User: The target is N5-carboxyaminoimidazole ribonucleotide mutase from Nitrososphaerota.

Target sequence: MYMMHEKRPLVSVVSPSPRLLEQVKDATVALDSFGIKSETRIVAAHRSPHKTIRFVAECHARGIEVIIATGEGSAHLPGMIASLTTIPVIGVPLKGDTLHGGMDSFLSIAQMPRGVPVGTMGINAAYNAGVFACQILALKYPDLQEKLKRYKEMMEEQVESEDTKQSKVIS

Starting minibinder: SSLLEELERLLAAGPDDAEALERAYRRFIRAHDHLAEALLGGSAEDSAEFQREFQEAVEEFRDVIRRILRR

Modelled complex:
Amino acid sequence: MYMMHEKRPLVSVVSPSPRLLEQVKDATVALDSFGIKSETRIVAAHRSPHKTIRFVAECHARGIEVIIATGEGSAHLPGMIASLTTIPVIGVPLKGDTLHGGMDSFLSIAQMPRGVPVGTMGINAAYNAGVFACQILALKYPDLQEKLKRYKEMMEEQVESEDTKQSKVIS
Amino acid sequence: SSLLEELERLLAAGPDDAEALERAYRRFIRAHDHLAEALLGGSAEDSAEFQREFQEAVEEFRDVIRRILRR
Repeated sequence: MYMMHEKRPLVSVVSPSPRLLEQVKDATVALDSFGIKSETRIVAAHRSPHKTIRFVAECHARGIEVIIATGEGSAHLPGMIASLTTIPVIGVPLKGDTLHGGMDSFLSIAQMPRGVPVGTMGINAAYNAGVFACQILALKYPDLQEKLKRYKEMMEEQVESEDTKQSKVIS
Repeated sequence: SSLLEELERLLAAGPDDAEALERAYRRFIRAHDHLAEALLGGSAEDSAEFQREFQEAVEEFRDVIRRILRR
């Protein structure tokens, strides 16, 4: 029996630099809204593979079930992690300081060779990465599946309420 | 053996294996940079060349890992 109320983090959100943490907090916001505990990690993707390998080993040892990996520019971290593990990796391309508007990170994360996939989100779409992680986890945790159904229902109710407000203004 | 045990073996690899792993890791990074730049530049010919380079670099990285784990 799989219970969503695990006290340990099920999702690891990892970035190559602390300066990117503000841009990825929406993933944590989404995860929190579904009651999914997460951790945030910094792993600089540089010449030594040991930090990346250690991070992935720690994910396995701690029971992490989904990894949300972010990056900007030529974003190496998502693909590096995906090469080392069978844990699903969701990639979040971030808009950096380049003139490419995040297209550089999007292409570098999405354009993985055959056999080493990264599930790639839109540019700066950290919130959707959190929701997608929940959708993956919901295959294992039935309580989360019900929360996702309610989430979709609440979004529909909110749209209907806004339509009603506009109709009253017009009439 | 579990993926955790395998990853721990990679971390404990001897100096020659650790150096091979680091070389493959650096090649991965370099080939990734070349592909990203080519895709942004829009040249279909350059993109195809760098896609092959990146595919080879990723396969080499995975091959080095497999060799270390077979020891």

Reply: Every structure and binding outcome discussed here comes from computation rather than experiment.

User: The first trial changes binder tyrosine 25 to leucine and isoleucine 29 to glycine, in helix 2. Tyr25 touches target Arg47, Ser48, Pro49 and Met80 and hydrogen-bonds to Thr52; Ile29 touches target His46, His76 and Met80. Is this a stronger or weaker candidate?

Reply: Weaker, the prediction suggests. Leu25 keeps only target Pro49 and Met80, and Gly29 hardly reaches target His76. Either loss of contact could be responsible. The starting design remains the parent.

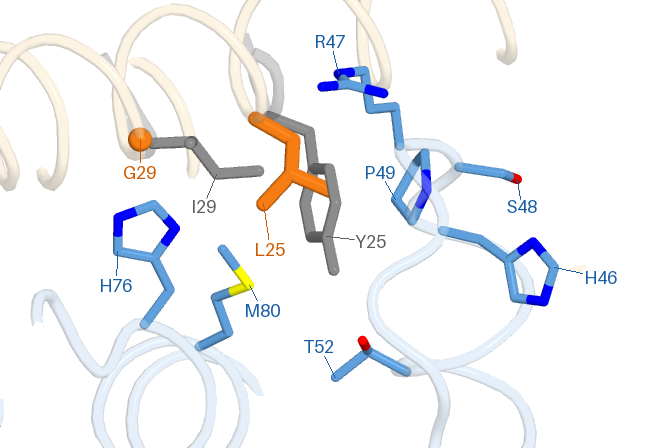
Tyrosine 25 to leucine and isoleucine 29 to glycine, old side chains gray and new orange, with target Pro49, Thr52, His76 and Met80 in blue. Dashes in these pictures mark polar contacts in a single prediction; only those that persist from model to model count as bonds in the text.

User: Next come binder leucine 3 to valine, in helix 1, and tyrosine 25 to histidine. Leu3 rests against target His60 and Thr86, and Tyr25 sits as before. What is the expected effect?

Reply: They are expected to enhance binding, and this becomes the parent. Val3 keeps target His60. His25 hydrogen-bonds to the target's Ala45 backbone and touches His46, Ser48, Pro49 and Met80. A compact polar ring may suit this loop, though neither substitution is tested alone.

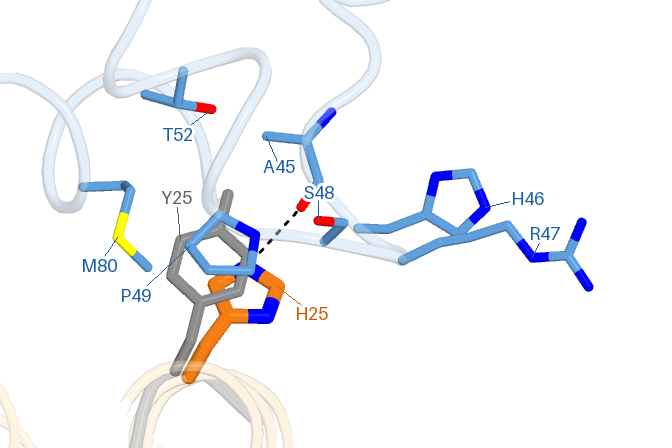
Tyrosine 25 to histidine, with target Ala45, His46, Pro49 and Met80.

User: Take binder histidine 32 to phenylalanine and, in helix 3, phenylalanine 61 to methionine. His32 hydrogen-bonds to target His76 and the Ser108 backbone; Phe61 covers target Met80, Ser83 and Leu84. The effect?

Reply: Negative, and strongly so in the prediction. Phe32 touches target Ala75, His76 and Ser108 without hydrogen bonds, and binder Asp33 loses its bond to His76. Met61 retains only target Met80. Lost polar pairing and thinner packing may both contribute.

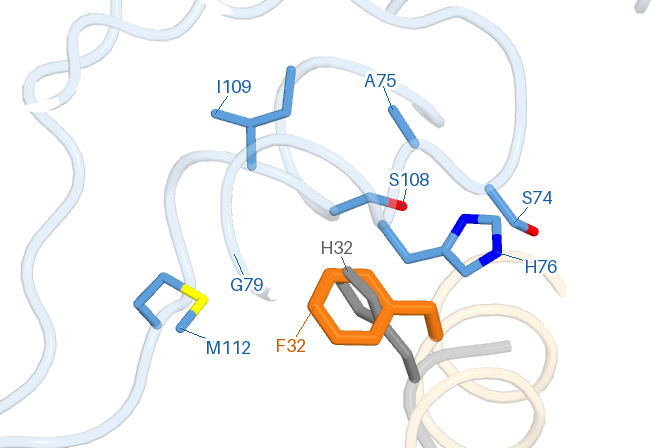
Histidine 32 to phenylalanine, with target Ala75, His76 and Ser108.

User: Binder Phe28, in helix 2, lies against target Met80. What happens with phenylalanine 28 to tryptophan?

Reply: Predicted binding improves, and Trp28 is carried forward. It spans target Gly79, Met80, Ser83 and Met112. The larger ring probably fills this patch better, outweighing the loss of binder His32's bond to target His76 and binder Phe61's contact with target Ser83.

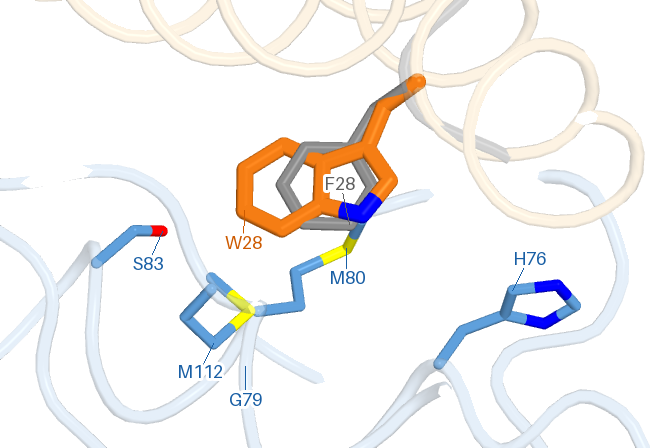
Phenylalanine 28 to tryptophan, with target Gly79, Met80, Ser83 and Met112.

User: In helix 2, binder Ile29 touches target His76, and binder Leu35 grazes target Gln111. Is isoleucine 29 to valine with leucine 35 to lysine a gain-of-binding variant?

Reply: No, predicted binding is about the same, so the parent stays. Val29 keeps His76, and Lys35 hydrogen-bonds to the target backbone at Ser108 and Gln111. Binder His32 gains bonds to target Ser74 and Ala75, but binder Trp28 loses target Met112, perhaps offsetting the gains.

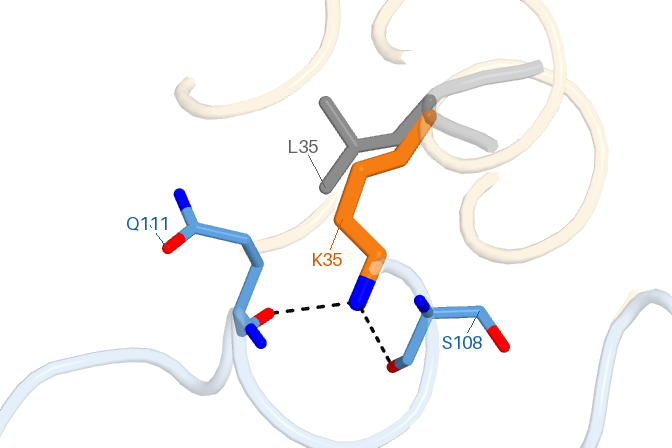
Leucine 35 to lysine, with target Ser108 and Gln111.

User: Now binder leucine 35 to tyrosine and alanine 36 to valine. Leu35 only brushes target Gln111, as Ala36 does target Ser74 and Ser108. Stronger or weaker?

Reply: Stronger, as modelled, and both join the parent. Tyr35 lies against target Gln111 and hydrogen-bonds to it, while Val36 meets target Leu107 and Ser108. Larger side chains seem to close gaps here, though their shares cannot be separated.

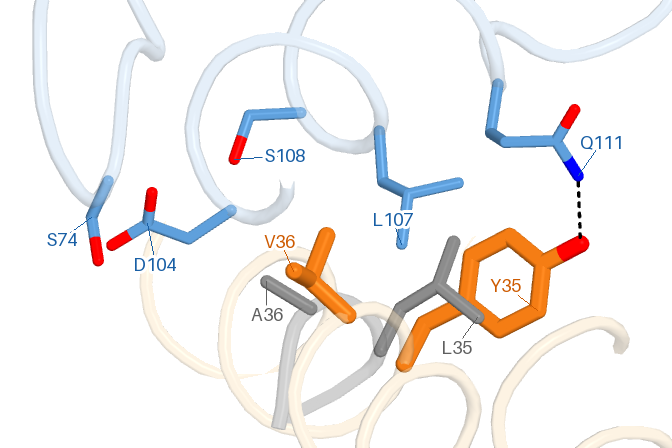
Leucine 35 to tyrosine and alanine 36 to valine, with target Leu107, Ser108 and Gln111.

User: What is expected from binder leucine 4 to alanine and phenylalanine 54 to arginine? Leu4, in helix 1, touches target Ala57, His60 and Ala61; Phe54, in helix 3, touches target Met112 and Pro113.

Reply: They are expected to diminish binding greatly. Ala4 scarcely reaches target His60. Arg54 keeps target Pro113 and hydrogen-bonds to the Gln111 backbone, but loses Met112. That bond probably cannot repay the nonpolar contact lost across both sites.

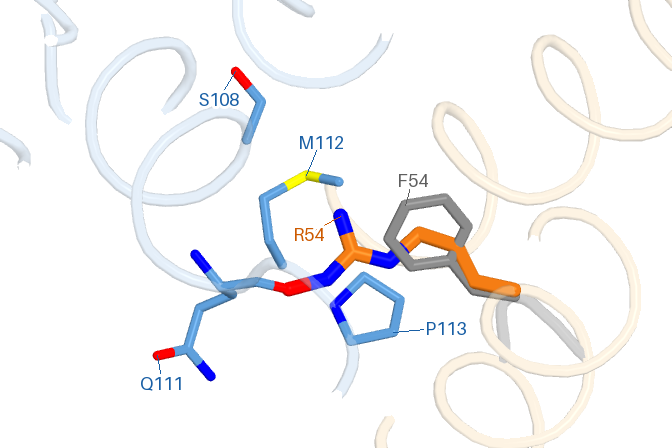
Phenylalanine 54 to arginine, with target Gln111, Met112 and Pro113.

User: Consider binder valine 3 to methionine and glutamate 22 to aspartate. Val3 touches target His60, and Glu22, early in helix 2, touches target Ser48. In a word?

Reply: Neutral, by prediction, so neither is kept. Met3 adds target Thr85, the shorter Asp22 only skims target Ser48 and Pro49, and binder Leu7 loses target Leu84. These small changes may cancel.

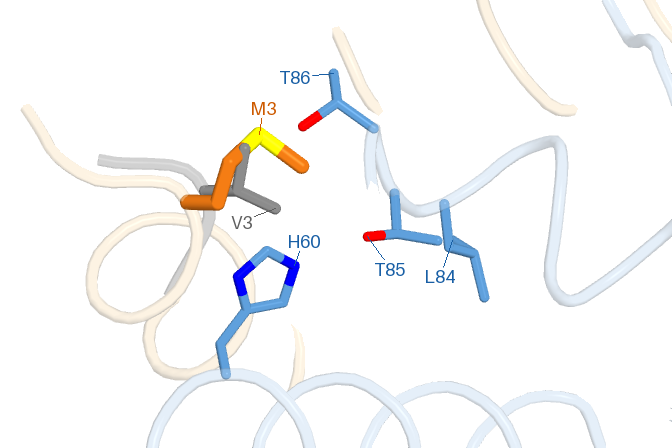
Valine 3 to methionine, with target His60, Leu84 and Thr85.

User: What happens with binder leucine 7 to valine and leucine 11 to glutamate, in helix 1? Leu7 contacts target Ile53, Val56, Ala57 and Leu84; Leu11 contacts target His50, Ile53 and Arg54.

Reply: Modelled binding deteriorates. Val7 touches only target Arg54, with which Glu11 forms a salt bridge. The charge pair apparently does not make up for the lost hydrophobic packing.

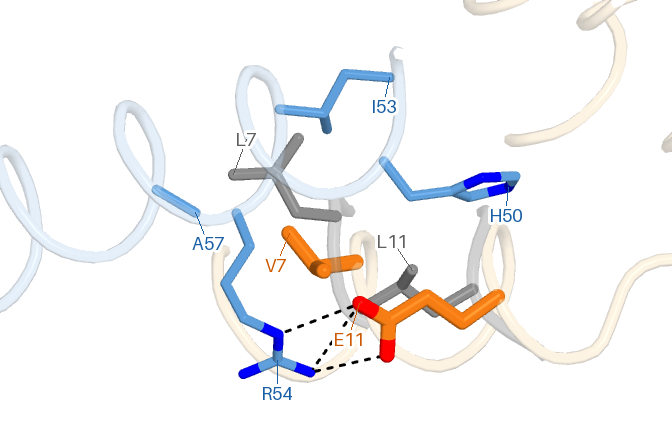
Leucine 7 to valine and leucine 11 to glutamate, the old binder overlaid on the new pose, with target His50, Ile53, Arg54 and Ala57.

User: At that same nonpolar patch, does binder leucine 7 to tyrosine count as a gain?

Reply: No, it is predicted to lose binding. Tyr7 touches target Ile53, Arg54 and Ala57 and hydrogen-bonds to Arg54, but gives up Val56 and Leu84. Binder Leu4 and Leu11 also lose contacts, suggesting that the ring unseats helix 1.

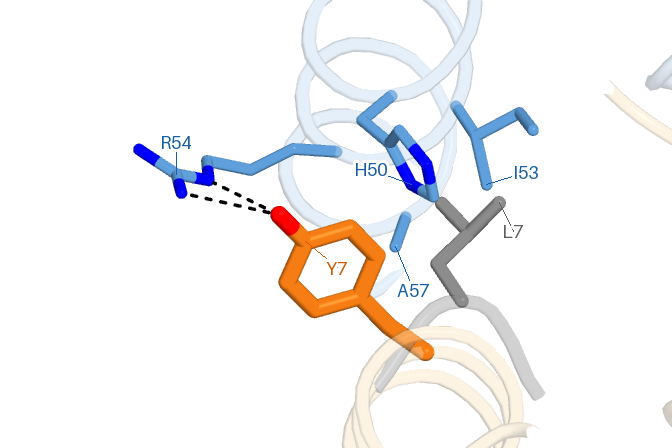
Leucine 7 to tyrosine, the old binder overlaid on the new pose, with target Ile53, Arg54 and Ala57.

User: And binder leucine 7 to valine alone: stronger or weaker?

Reply: Weaker, according to the prediction. Val7 again reaches only target Arg54, and binder Leu4 and Leu11 lose contacts. Valine seems too short for leucine's place, so the earlier paired loss need not be blamed on Glu11.

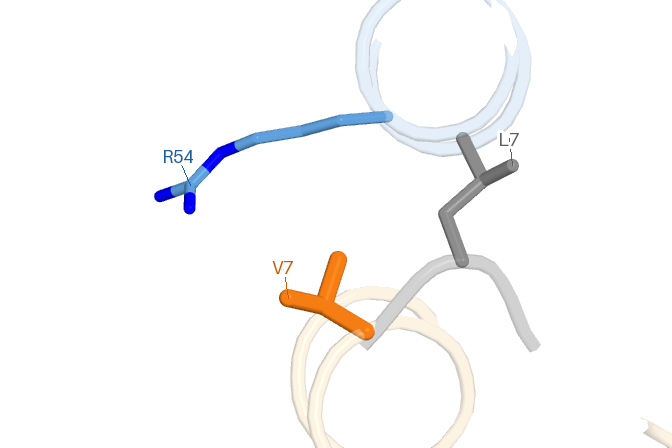
Leucine 7 to valine, the old binder overlaid on the new pose, with target Arg54.

User: What should I expect from binder leucine 7 to glycine, at that patch, plus isoleucine 29 to histidine, where Ile29 touches target His76?

Reply: Binding is expected to fall sharply. His29 hydrogen-bonds to His76, but Gly7 makes only glancing contact with target Ile53 and Ala57. Glycine removes the packing and can destabilize a helix, making it the likelier cause, although His29 may contribute.

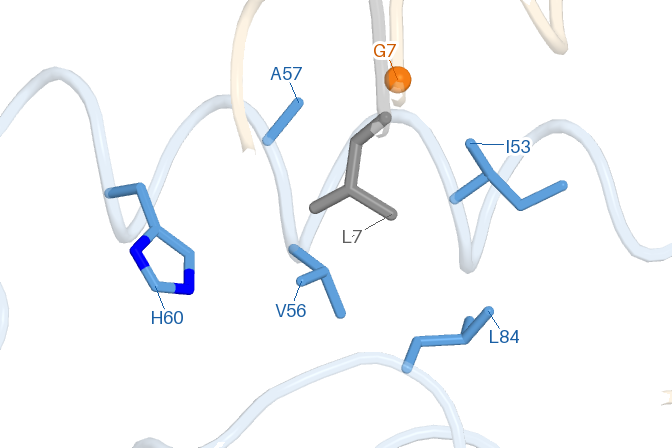
Leucine 7 to glycine, with target Ile53, Val56, Ala57 and Leu84.

User: Next are binder leucine 40 to glutamate and isoleucine 65 to leucine. Leu40, in helix 2, touches target His100, Met103, Asp104 and Leu107; Ile65, in helix 3, grazes target Leu84. The effect, briefly?

Reply: Negative, as computed. Leu65 settles against Leu84, but Glu40 loses target Met103 and Leu107. Although it hydrogen-bonds to the target's Asp104 backbone, it sits near that residue's negative charge. Repulsion and lost packing plausibly explain the decline.

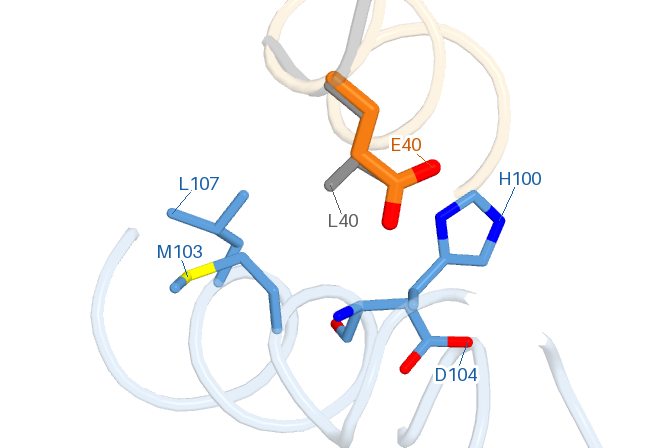
Leucine 40 to glutamate, with target His100, Met103, Asp104 and Leu107.

User: What happens with binder leucine 4 to glutamine and glutamine 55 to valine? Leu4 contacts target Ala57, His60 and Ala61; Gln55, in helix 3, contacts target Pro113.

Reply: Predicted binding stays roughly level, and the parent is unchanged. Gln4 keeps target His60 and Ala61, and Val55 keeps Pro113. Unlike alanine, glutamine may be long enough to stand in for Leu4.

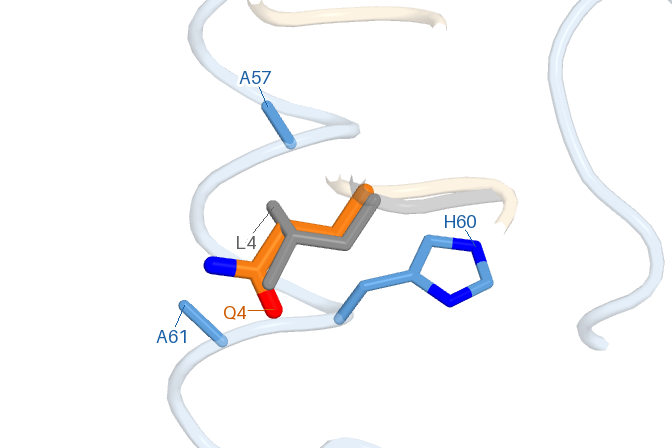
Leucine 4 to glutamine, with target Ala57, His60 and Ala61.

User: Binder Arg62, in helix 3, leans on target Val116. Is arginine 62 to leucine a gain-of-binding substitution?

Reply: No, it is predicted to be neutral and is not kept. Leu62 leaves Val116 and just brushes target Ser83, so the arginine contact probably contributes little.

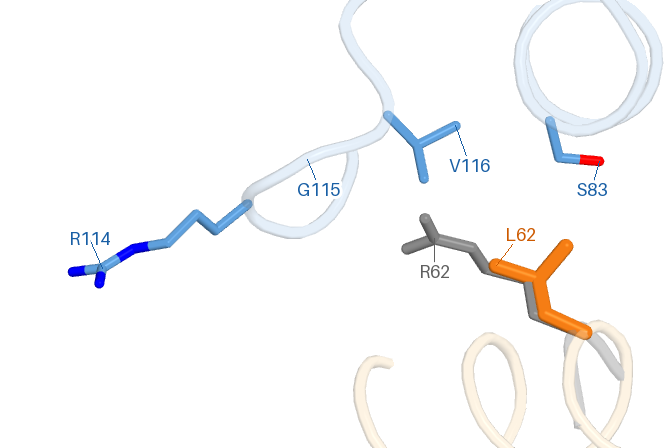
Arginine 62 to leucine, with target Ser83 and Val116.

User: Take binder histidine 25 to isoleucine and tryptophan 28 to isoleucine. In this parent, His25 hydrogen-bonds to the target's Arg47 backbone and touches Pro49 and Met80; Trp28 covers target Gly79, Met80, Ser83 and Met112. Stronger or weaker?

Reply: Weaker, the modelling suggests. Ile25 keeps only target Pro49, Ile28 finds no lasting contact, and binder Asp33 loses its bond to target Ser74. Isoleucine probably lacks the reach of these rings, though the two effects are not separated.

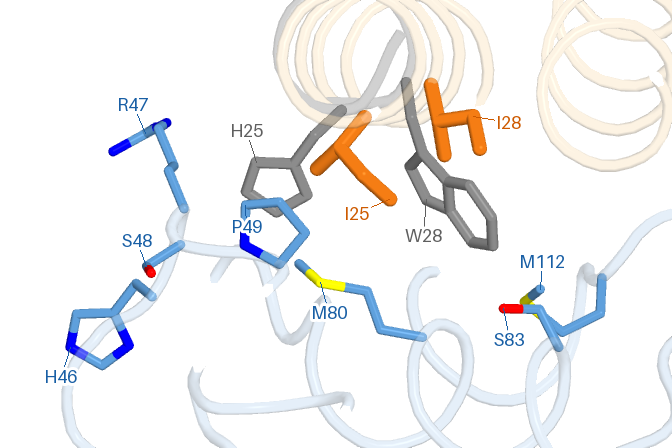
Histidine 25 to isoleucine and tryptophan 28 to isoleucine, with target Arg47, Pro49, Met80 and Met112.

User: Which design is best overall, and what does this target want?

Reply: The sixth trial's design, carrying Val3, His25, Trp28, Tyr35 and Val36, is predicted to bind far better than the start, with a confidently modelled interface.

Final sequence: SSVLEELERLLAAGPDDAEALERAHRRWIRAHDHYVEALLGGSAEDSAEFQREFQEAVEEFRDVIRRILRR

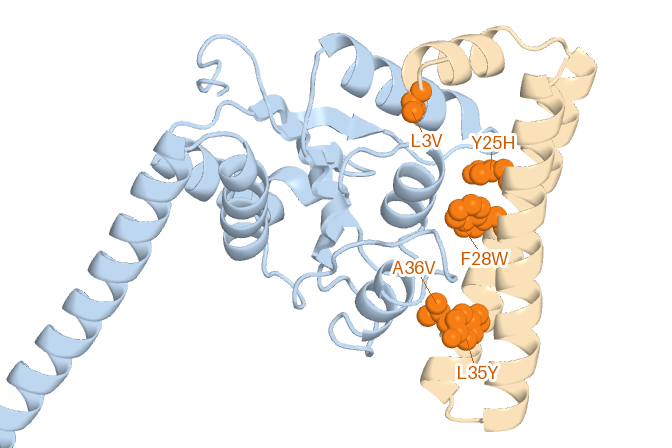
The final complex, target pale blue and binder pale orange, with side chains that differ from the start as orange spheres.

The predictions favor close nonpolar packing, most clearly at two binder positions tested alone: leucine at 7, against target Ile53, Val56, Ala57 and Leu84, and tryptophan at 28, across target Met80 and Met112.

Paired trials suggest hydrogen-bonding rings at binder positions 25, 32 and 35, valine at 36 and leucine at 40 against target Leu107, and phenylalanines at binder positions 54 and 61. Binder positions 3, 4, 22, 29, 55 and 62 tolerate some change.

The predictions disfavor shrinking Leu7 or replacing it with tyrosine and, less certainly, placing an acid beside target Asp104. New hydrogen bonds or salt bridges bring no predicted gain where they cost substantial hydrophobic packing.